# Reading a minibinder interface with a DUF4833 protein

The target is a DUF4833 domain-containing protein from Corallococcus, and the chain used here may be just one domain of it. Its binding site consists of an exposed β-strand, the neighbouring sheet surface and the surrounding loops. Every structure and binding outcome described here is computed by a prediction model, and none is measured.

Target sequence: MSRSENRNQVHYALSLDEACRPVGTRPVHVYWRMLERGPSEVEELLGVEQPVYGLEDSQTVEATAEGWRVRVSLKAFPSRPIDITTARVDGKCQVQAWTKLGNSVSRLEHVFVKTSWPFTVDFVRLDGVGPDGQPVHELIRQ

Starting minibinder, 63 residues: MRRIGRRLLRFLRRVALREARRGGRYVYFMLSDGSVYLVDLEEDAVYYASDDGFELAEEEEDR

The two are predicted to dock like this:
């Protein structure tokens, strides 16, 4: 479980209403946690590397039988959509991410983006759990 | 109940408040280590999310 070579961390946030419905037309946003600037930097959110870590501007929000589905894609790999499903379970919103890893739609657990100066994406590593419950991963090079 | 560091709790609350201006109650986070948190802005509560469900997250206490 490693981040990119720099010390900044990327976090993805999904906003939901009381019915677990994604809020607005672009409900997923990306934020930075700036660990390299010292102790107080963890309190600031900077979106300075959008082309490397950002999401495509369009997101699809659709209703499902159990709740909602949001489809997003990374700007670095727009051909690899990620589906985020939401549903109300036990009084809270259950949220799960899905993408194709190898030949199967799998539950996505981790996205790691390796970059080089100046803001070049070297590869993206996706880690998840396959339909048989086994860990799976995929490395995507540009 | 899960104890988490003050820096992480502050980050989650700050981002959730920013997201709340867009009109929501829950903000679901996936962090770099794969951990998942949920902020409920109406209850002013932060939860750690796992396969077993949600567990209240509170700041570590200095003993």

Binder strand 2 pairs with the target through backbone hydrogen bonds to target Y12, L14 and L16. Binder helix 1 lies across target H29, Y31 and R33. Each design mutates the current lead, meaning the best binder so far, and is compared with it. Mutations always refer to the binder.

## The paired strand and its surroundings

R14->E/Y28->D is predicted to weaken binding greatly. In the lead, helix residue R14 has no steady partner, while Y28 on strand 2 pairs with target L14, rests against target V95 and hydrogen-bonds to its backbone. The variant cannot be placed reliably. A short, charged aspartate probably suits this nonpolar patch poorly, although the two mutations are not separated.

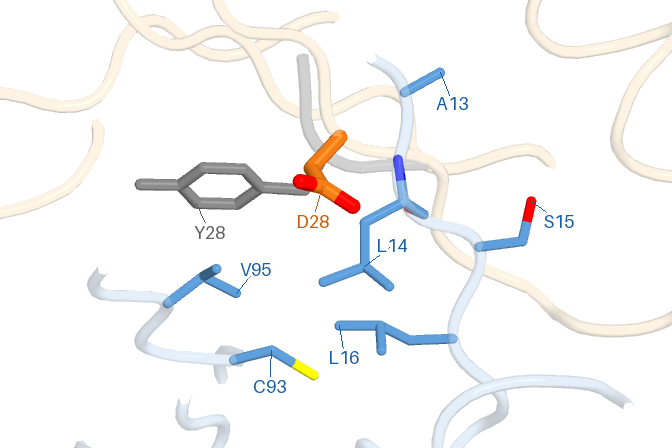
Y28->D, laid onto the earlier pose near target L14, L16 and V95, with the old side chain gray, the new one orange and target residues blue. These views use one predicted model apiece and draw its polar contacts as dashes; a bond that most other predictions lack is treated as absent in the text.

R14->M leaves predicted binding about the same. Methionine gains a hydrophobic contact with target V42, while binder R22 loses its hydrogen bond to target H29. These changes may offset each other, and the lead keeps R14.

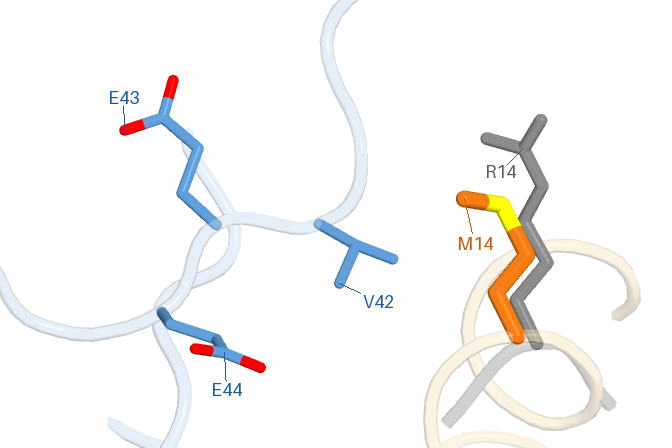
R14->M beside target V42, E43 and E44.

S32->A/E43->D, in two binder loops, is level with the lead by the score. Alanine lacks the hydroxyl that bonds to target Q9, but its backbone bonds to target H11 as well as H110. The shorter D43 gives up a marginal contact with target K92. Salt bridges rearrange elsewhere, and neither mutation is kept.

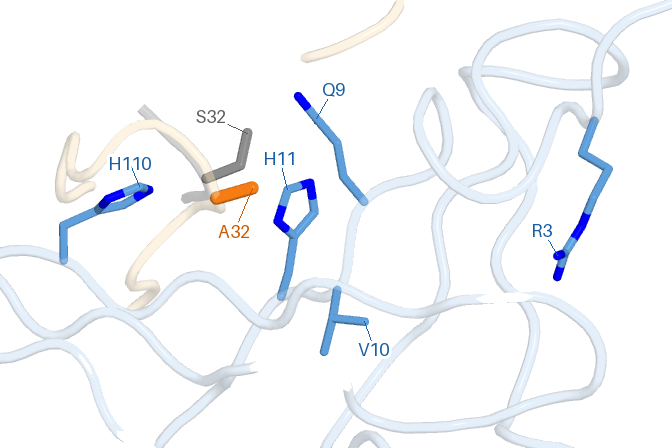
S32->A near target Q9, H11 and H110.

Y26->V/S32->A is inferior by the score. On strand 2, the Y26 ring spreads across target D17, E18 and C93. Valine preserves the backbone pairing with target L16 but covers only C93, and binder R25 loses its salt bridge to target E18. Because S32->A also appears in the preceding neutral design, the missing ring is the likelier cause.

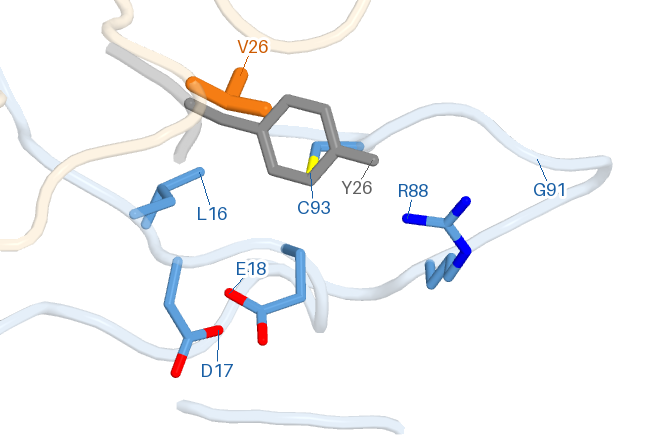
Y26->V among target L16, D17, E18 and C93.

With F29->W, binding is predicted to weaken sharply. Binder F29 sits against target A13 in the middle of the paired strand, and the tryptophan variant has no dependable binding arrangement. The space over that small alanine may accept a phenyl ring but not the larger indole.

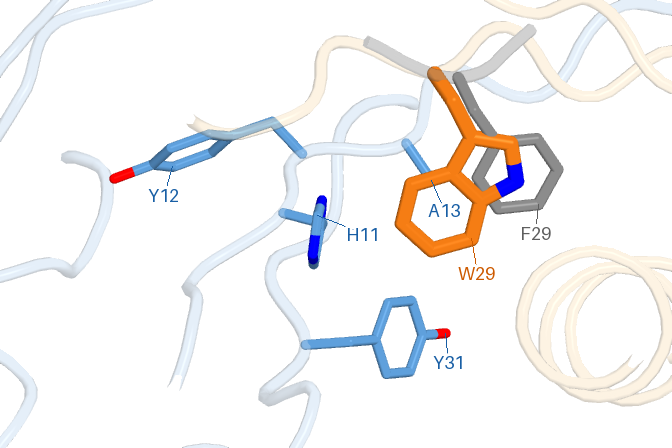
F29->W near target H11, A13 and Y31.

Y26->K is far inferior by the score. The model no longer settles on a complex, so new contacts cannot be read. Lysine might seem a match for acidic target D17 and E18, but its flexible chain probably cannot replace the flat surface that tyrosine lays against them.

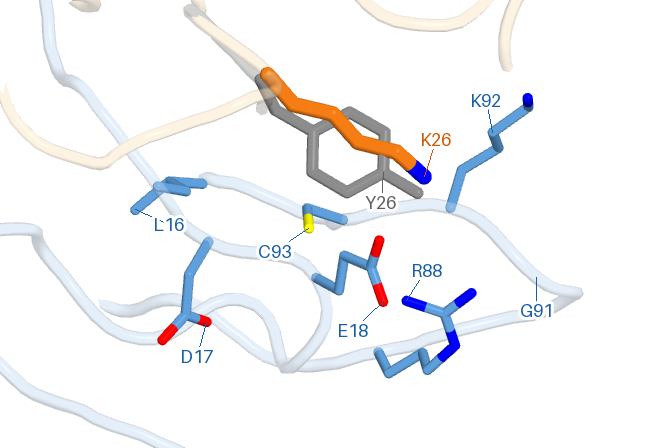
Y26->K, overlaid on the earlier pose beside target D17, E18 and C93.

## Where helix, loop and strand meet

R22->Q/Y47->P is predicted to weaken binding severely. In the lead, loop residue R22 hydrogen-bonds to target H29, and Y47 on strand 4 only grazes target K92. The variant's placement is uncertain. Proline lacks a backbone NH and often disrupts sheets, so damage to the binder's fold is plausible, though glutamine may contribute.

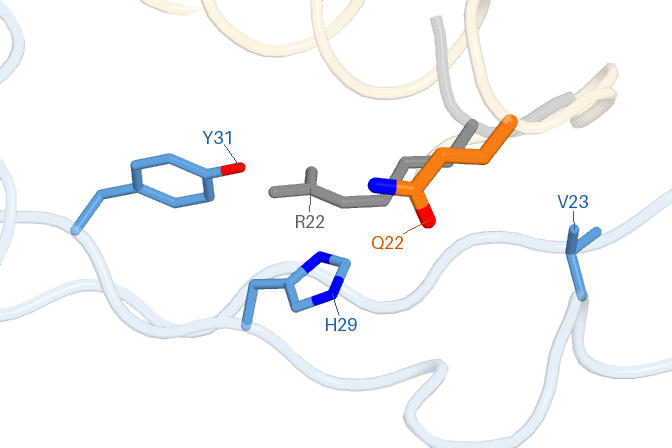
R22->Q near target V23, H29 and Y31.

By the score, V15->L/V27->L is greatly inferior. Helix residue V15 lies against target Y31, while V27 on strand 2 lightly contacts target A13, L14 and S15. No trustworthy complex emerges with the leucines. Their extra bulk may crowd the junction of helix, strand and target, but either mutation could be responsible.

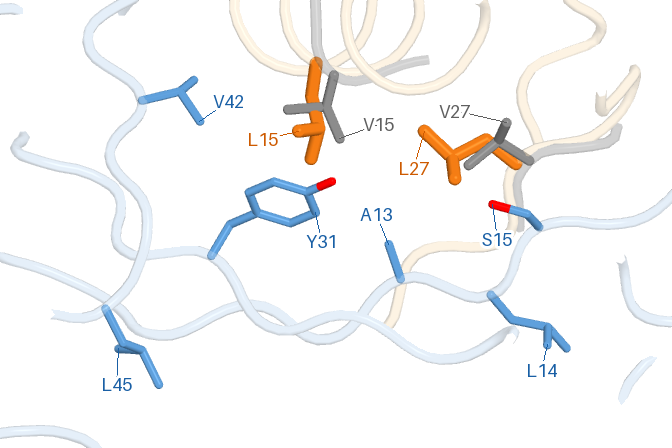
V15->L/V27->L near target A13, S15, Y31 and V42.

R22->P is predicted to weaken binding. Proline loses arginine's hydrogen bond and packing with target H29 and merely brushes target V23. Binder E19 also loses its bonds to target S15 and Y31. Since the R22 hydrogen bond disappears without penalty in the R14->M design, the disturbance around E19 may matter more.

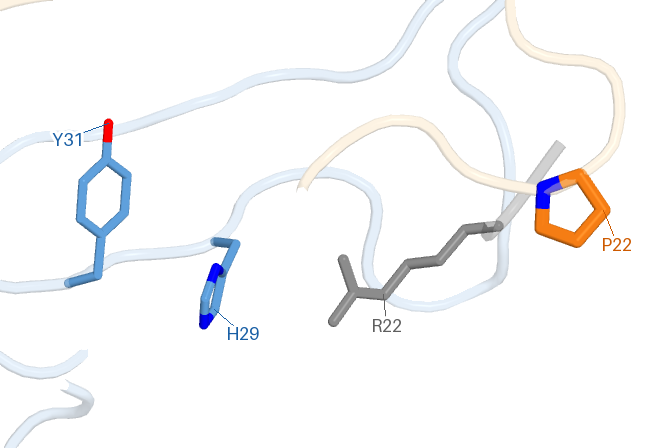
R22->P beside target H29 and Y31.

R22->K/F29->Y comes out far inferior by the score. The lead's contacts with target H29 and A13 give way to an unresolved binding mode. Lysine preserves the charge and tyrosine adds only a hydroxyl, yet that hydroxyl could be costly in a snug, nonpolar space. This fits the tryptophan result, although a role for lysine cannot be excluded.

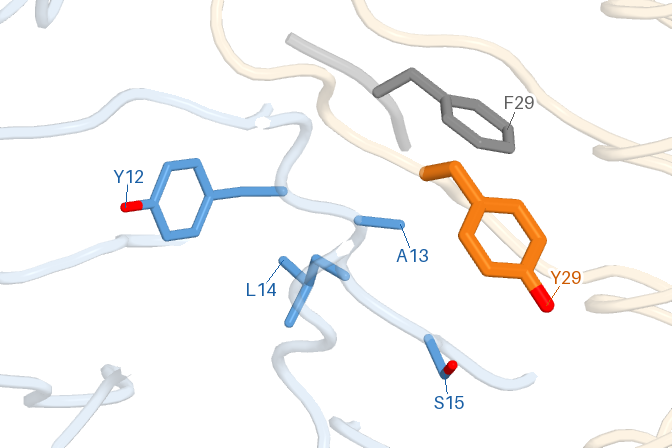
F29->Y alongside target Y12, A13, L14 and S15.

## The sheet and its flanking loops

M30->F is predicted to strengthen binding and becomes the current lead. This strand 2 position keeps its backbone bond to target Y12, and the ring adds packing against target Y12 and V95. A broad, rigid side chain apparently covers this hydrophobic patch better than methionine does.

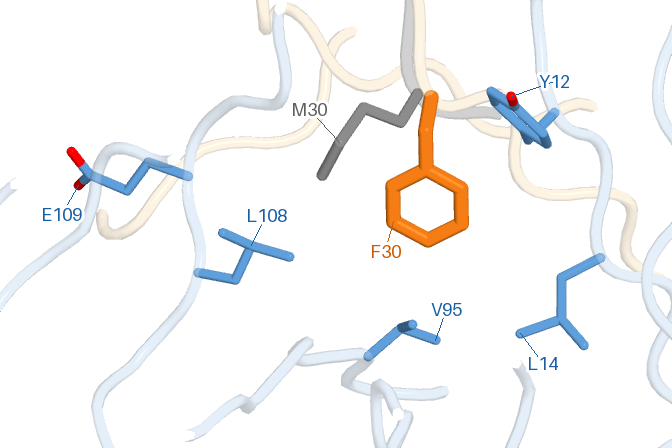
M30->F among target Y12, L14, V95 and L108.

For G23->S/F29->D, the prediction is much weaker binding. In the lead, loop residue G23 skims target V23 and binder F29 covers target A13, whereas the variant has no reliable docking position. Burying aspartate in place of a ring is probably costly, though losing glycine's flexibility could also hurt.

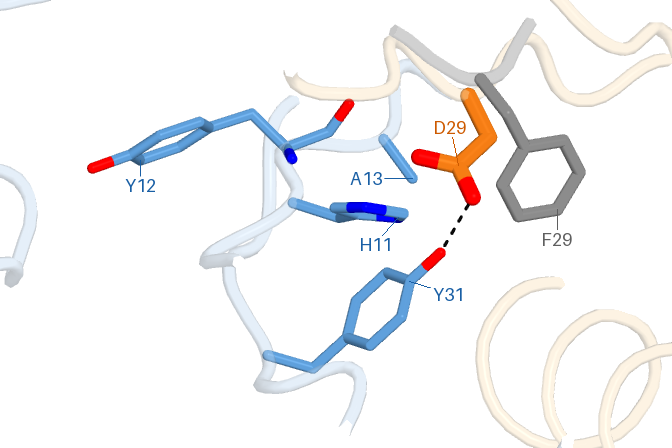
F29->D near target H11, A13 and Y31.

G24->V/F54->Y is superior by the score, and both mutations join F30 in the lead. Where glycine makes only glancing contacts, loop residue V24 nestles against target S15 and V23. On strand 5, Y54 retains the ring contacts with target K92 and C93 and adds a hydrogen bond to the C93 backbone. Binder F30 also reaches target I84, while some packing elsewhere is lost. Either mutation, or both, could supply the gain.

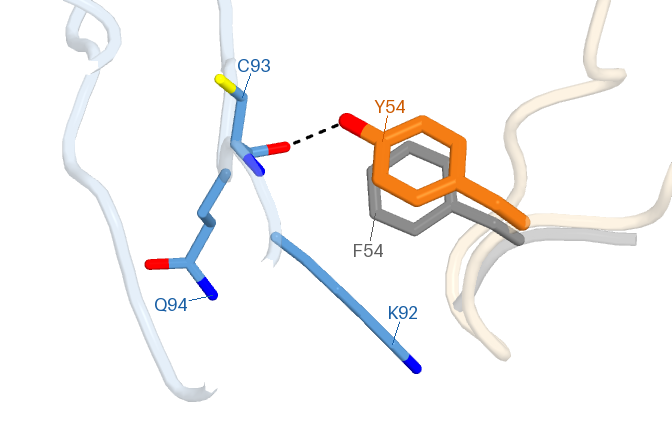
F54->Y beside target K92, C93 and Q94.

Y26->F makes little difference to predicted binding and is not retained. Phenylalanine loses the hydrogen bond to target R88 but still pairs with target L16 and covers target D17, E18 and C93. Taken with the valine and lysine designs, this suggests that the ring matters more than its hydroxyl.

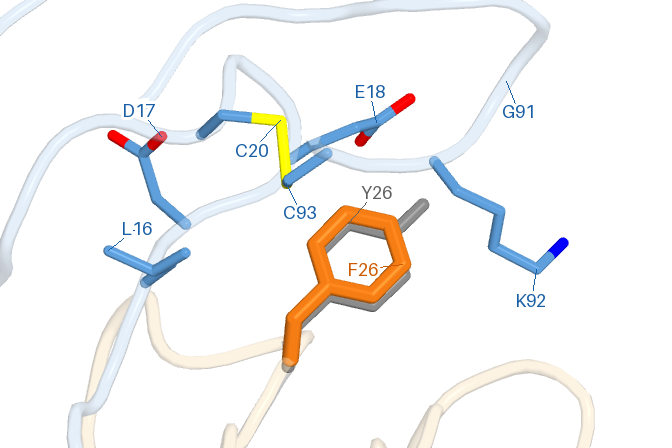
Y26->F among target D17, E18, K92 and C93.

## The rim of the interface

R7->S/R10->E is predicted to strengthen binding, and the pair is carried forward. Both helix arginines make only faint contact with the target. In their place, S7 hydrogen-bonds to target R33 and rests on target P39, while E10 bonds to target S40. Binder R14 also gains a salt bridge to target E41. Less positive charge near target R33 may let the helix settle, though the individual contributions are unknown.

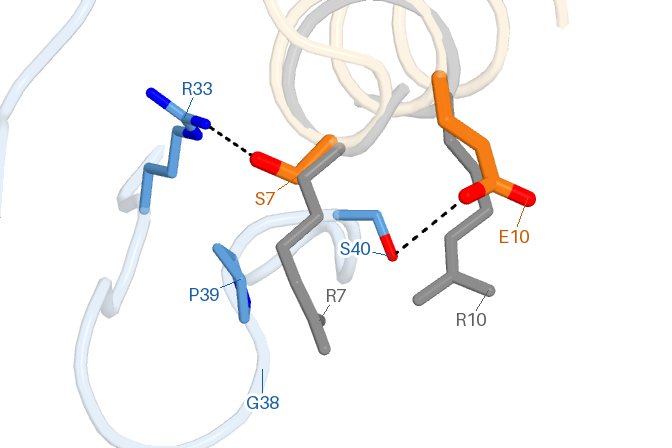
R7->S/R10->E near target R33, P39 and S40.

The score puts R21->T about even with the lead, which keeps R21. Threonine loses this loop position's hydrogen bond to the backbone of target V23. A new salt bridge between binder E43 and target K92 may compensate.

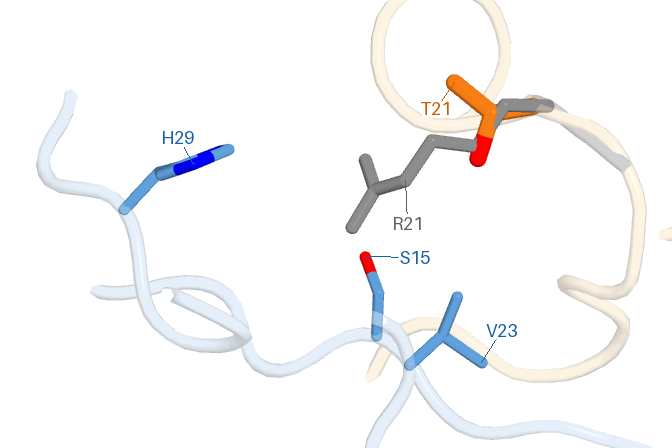
R21->T near target S15, V23 and H29.

V36->R is superior by the score and enters the lead. Valine on strand 3 has no lasting contact with the target, whereas arginine hydrogen-bonds to the backbone of target L108. Its length probably brings a donor within reach of a carbonyl that would otherwise go unused by the binder.

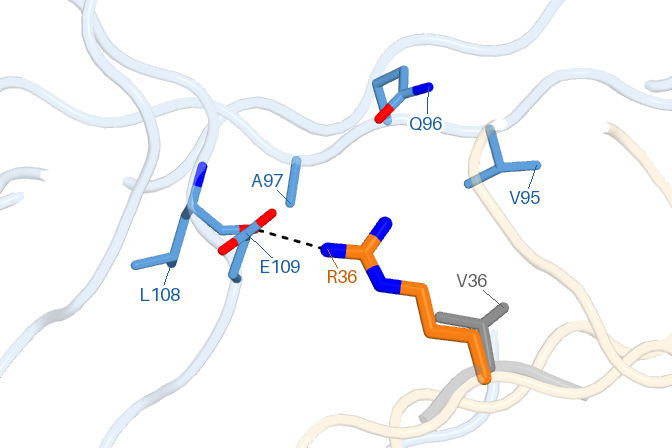
V36->R near target V95, L108 and E109.

## What the target asks of a binder

The best design overall carries R7->S/R10->E/G24->V/M30->F/V36->R/F54->Y. It is far superior to the start by the score, and its interface is predicted with confidence.

Final sequence: MRRIGRSLLEFLRRVALREARRGVRYVYFFLSDGSRYLVDLEEDAVYYASDDGYELAEEEEDR

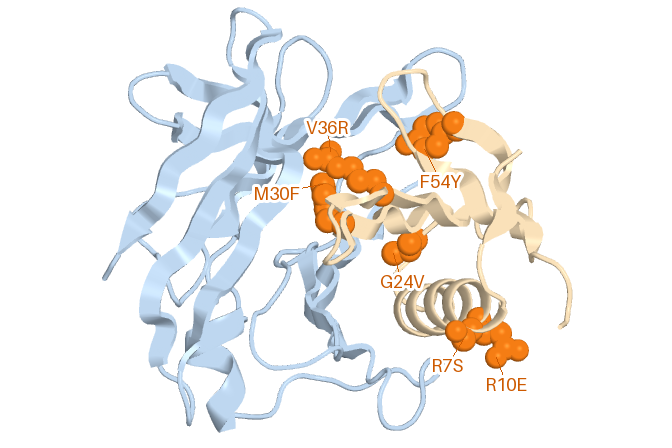
The final complex, with the target pale blue, the binder pale orange and side chains that differ from the start shown as orange spheres.

The predictions favor a binder strand paired with target Y12, L14 and L16 and lined with aromatic side chains. Binder position 26 takes tyrosine or phenylalanine, position 29 does best with phenylalanine over target A13, and position 30 prefers phenylalanine to methionine beside target Y12. Binder Y28 also seems worth keeping, though it is tested only in a double mutation.

Around this core, the favored designs keep binder F11 and V15 against the target and preserve the hydrogen bonds from binder E19 to target S15, H29 and Y31. They add a long donor at binder position 36. Two further gains are supported only as pairs: small polar S7 with acidic E10 on the binder helix, and nonpolar V24 with hydrogen-bonding Y54 on the binder's flanks.

The predictions argue against removing the ring at binder position 26, enlarging or adding polarity to position 29, and placing proline at 22. On less direct evidence, they also disfavor aspartate at 28, proline at 47, and leucines at 15 and 27 together.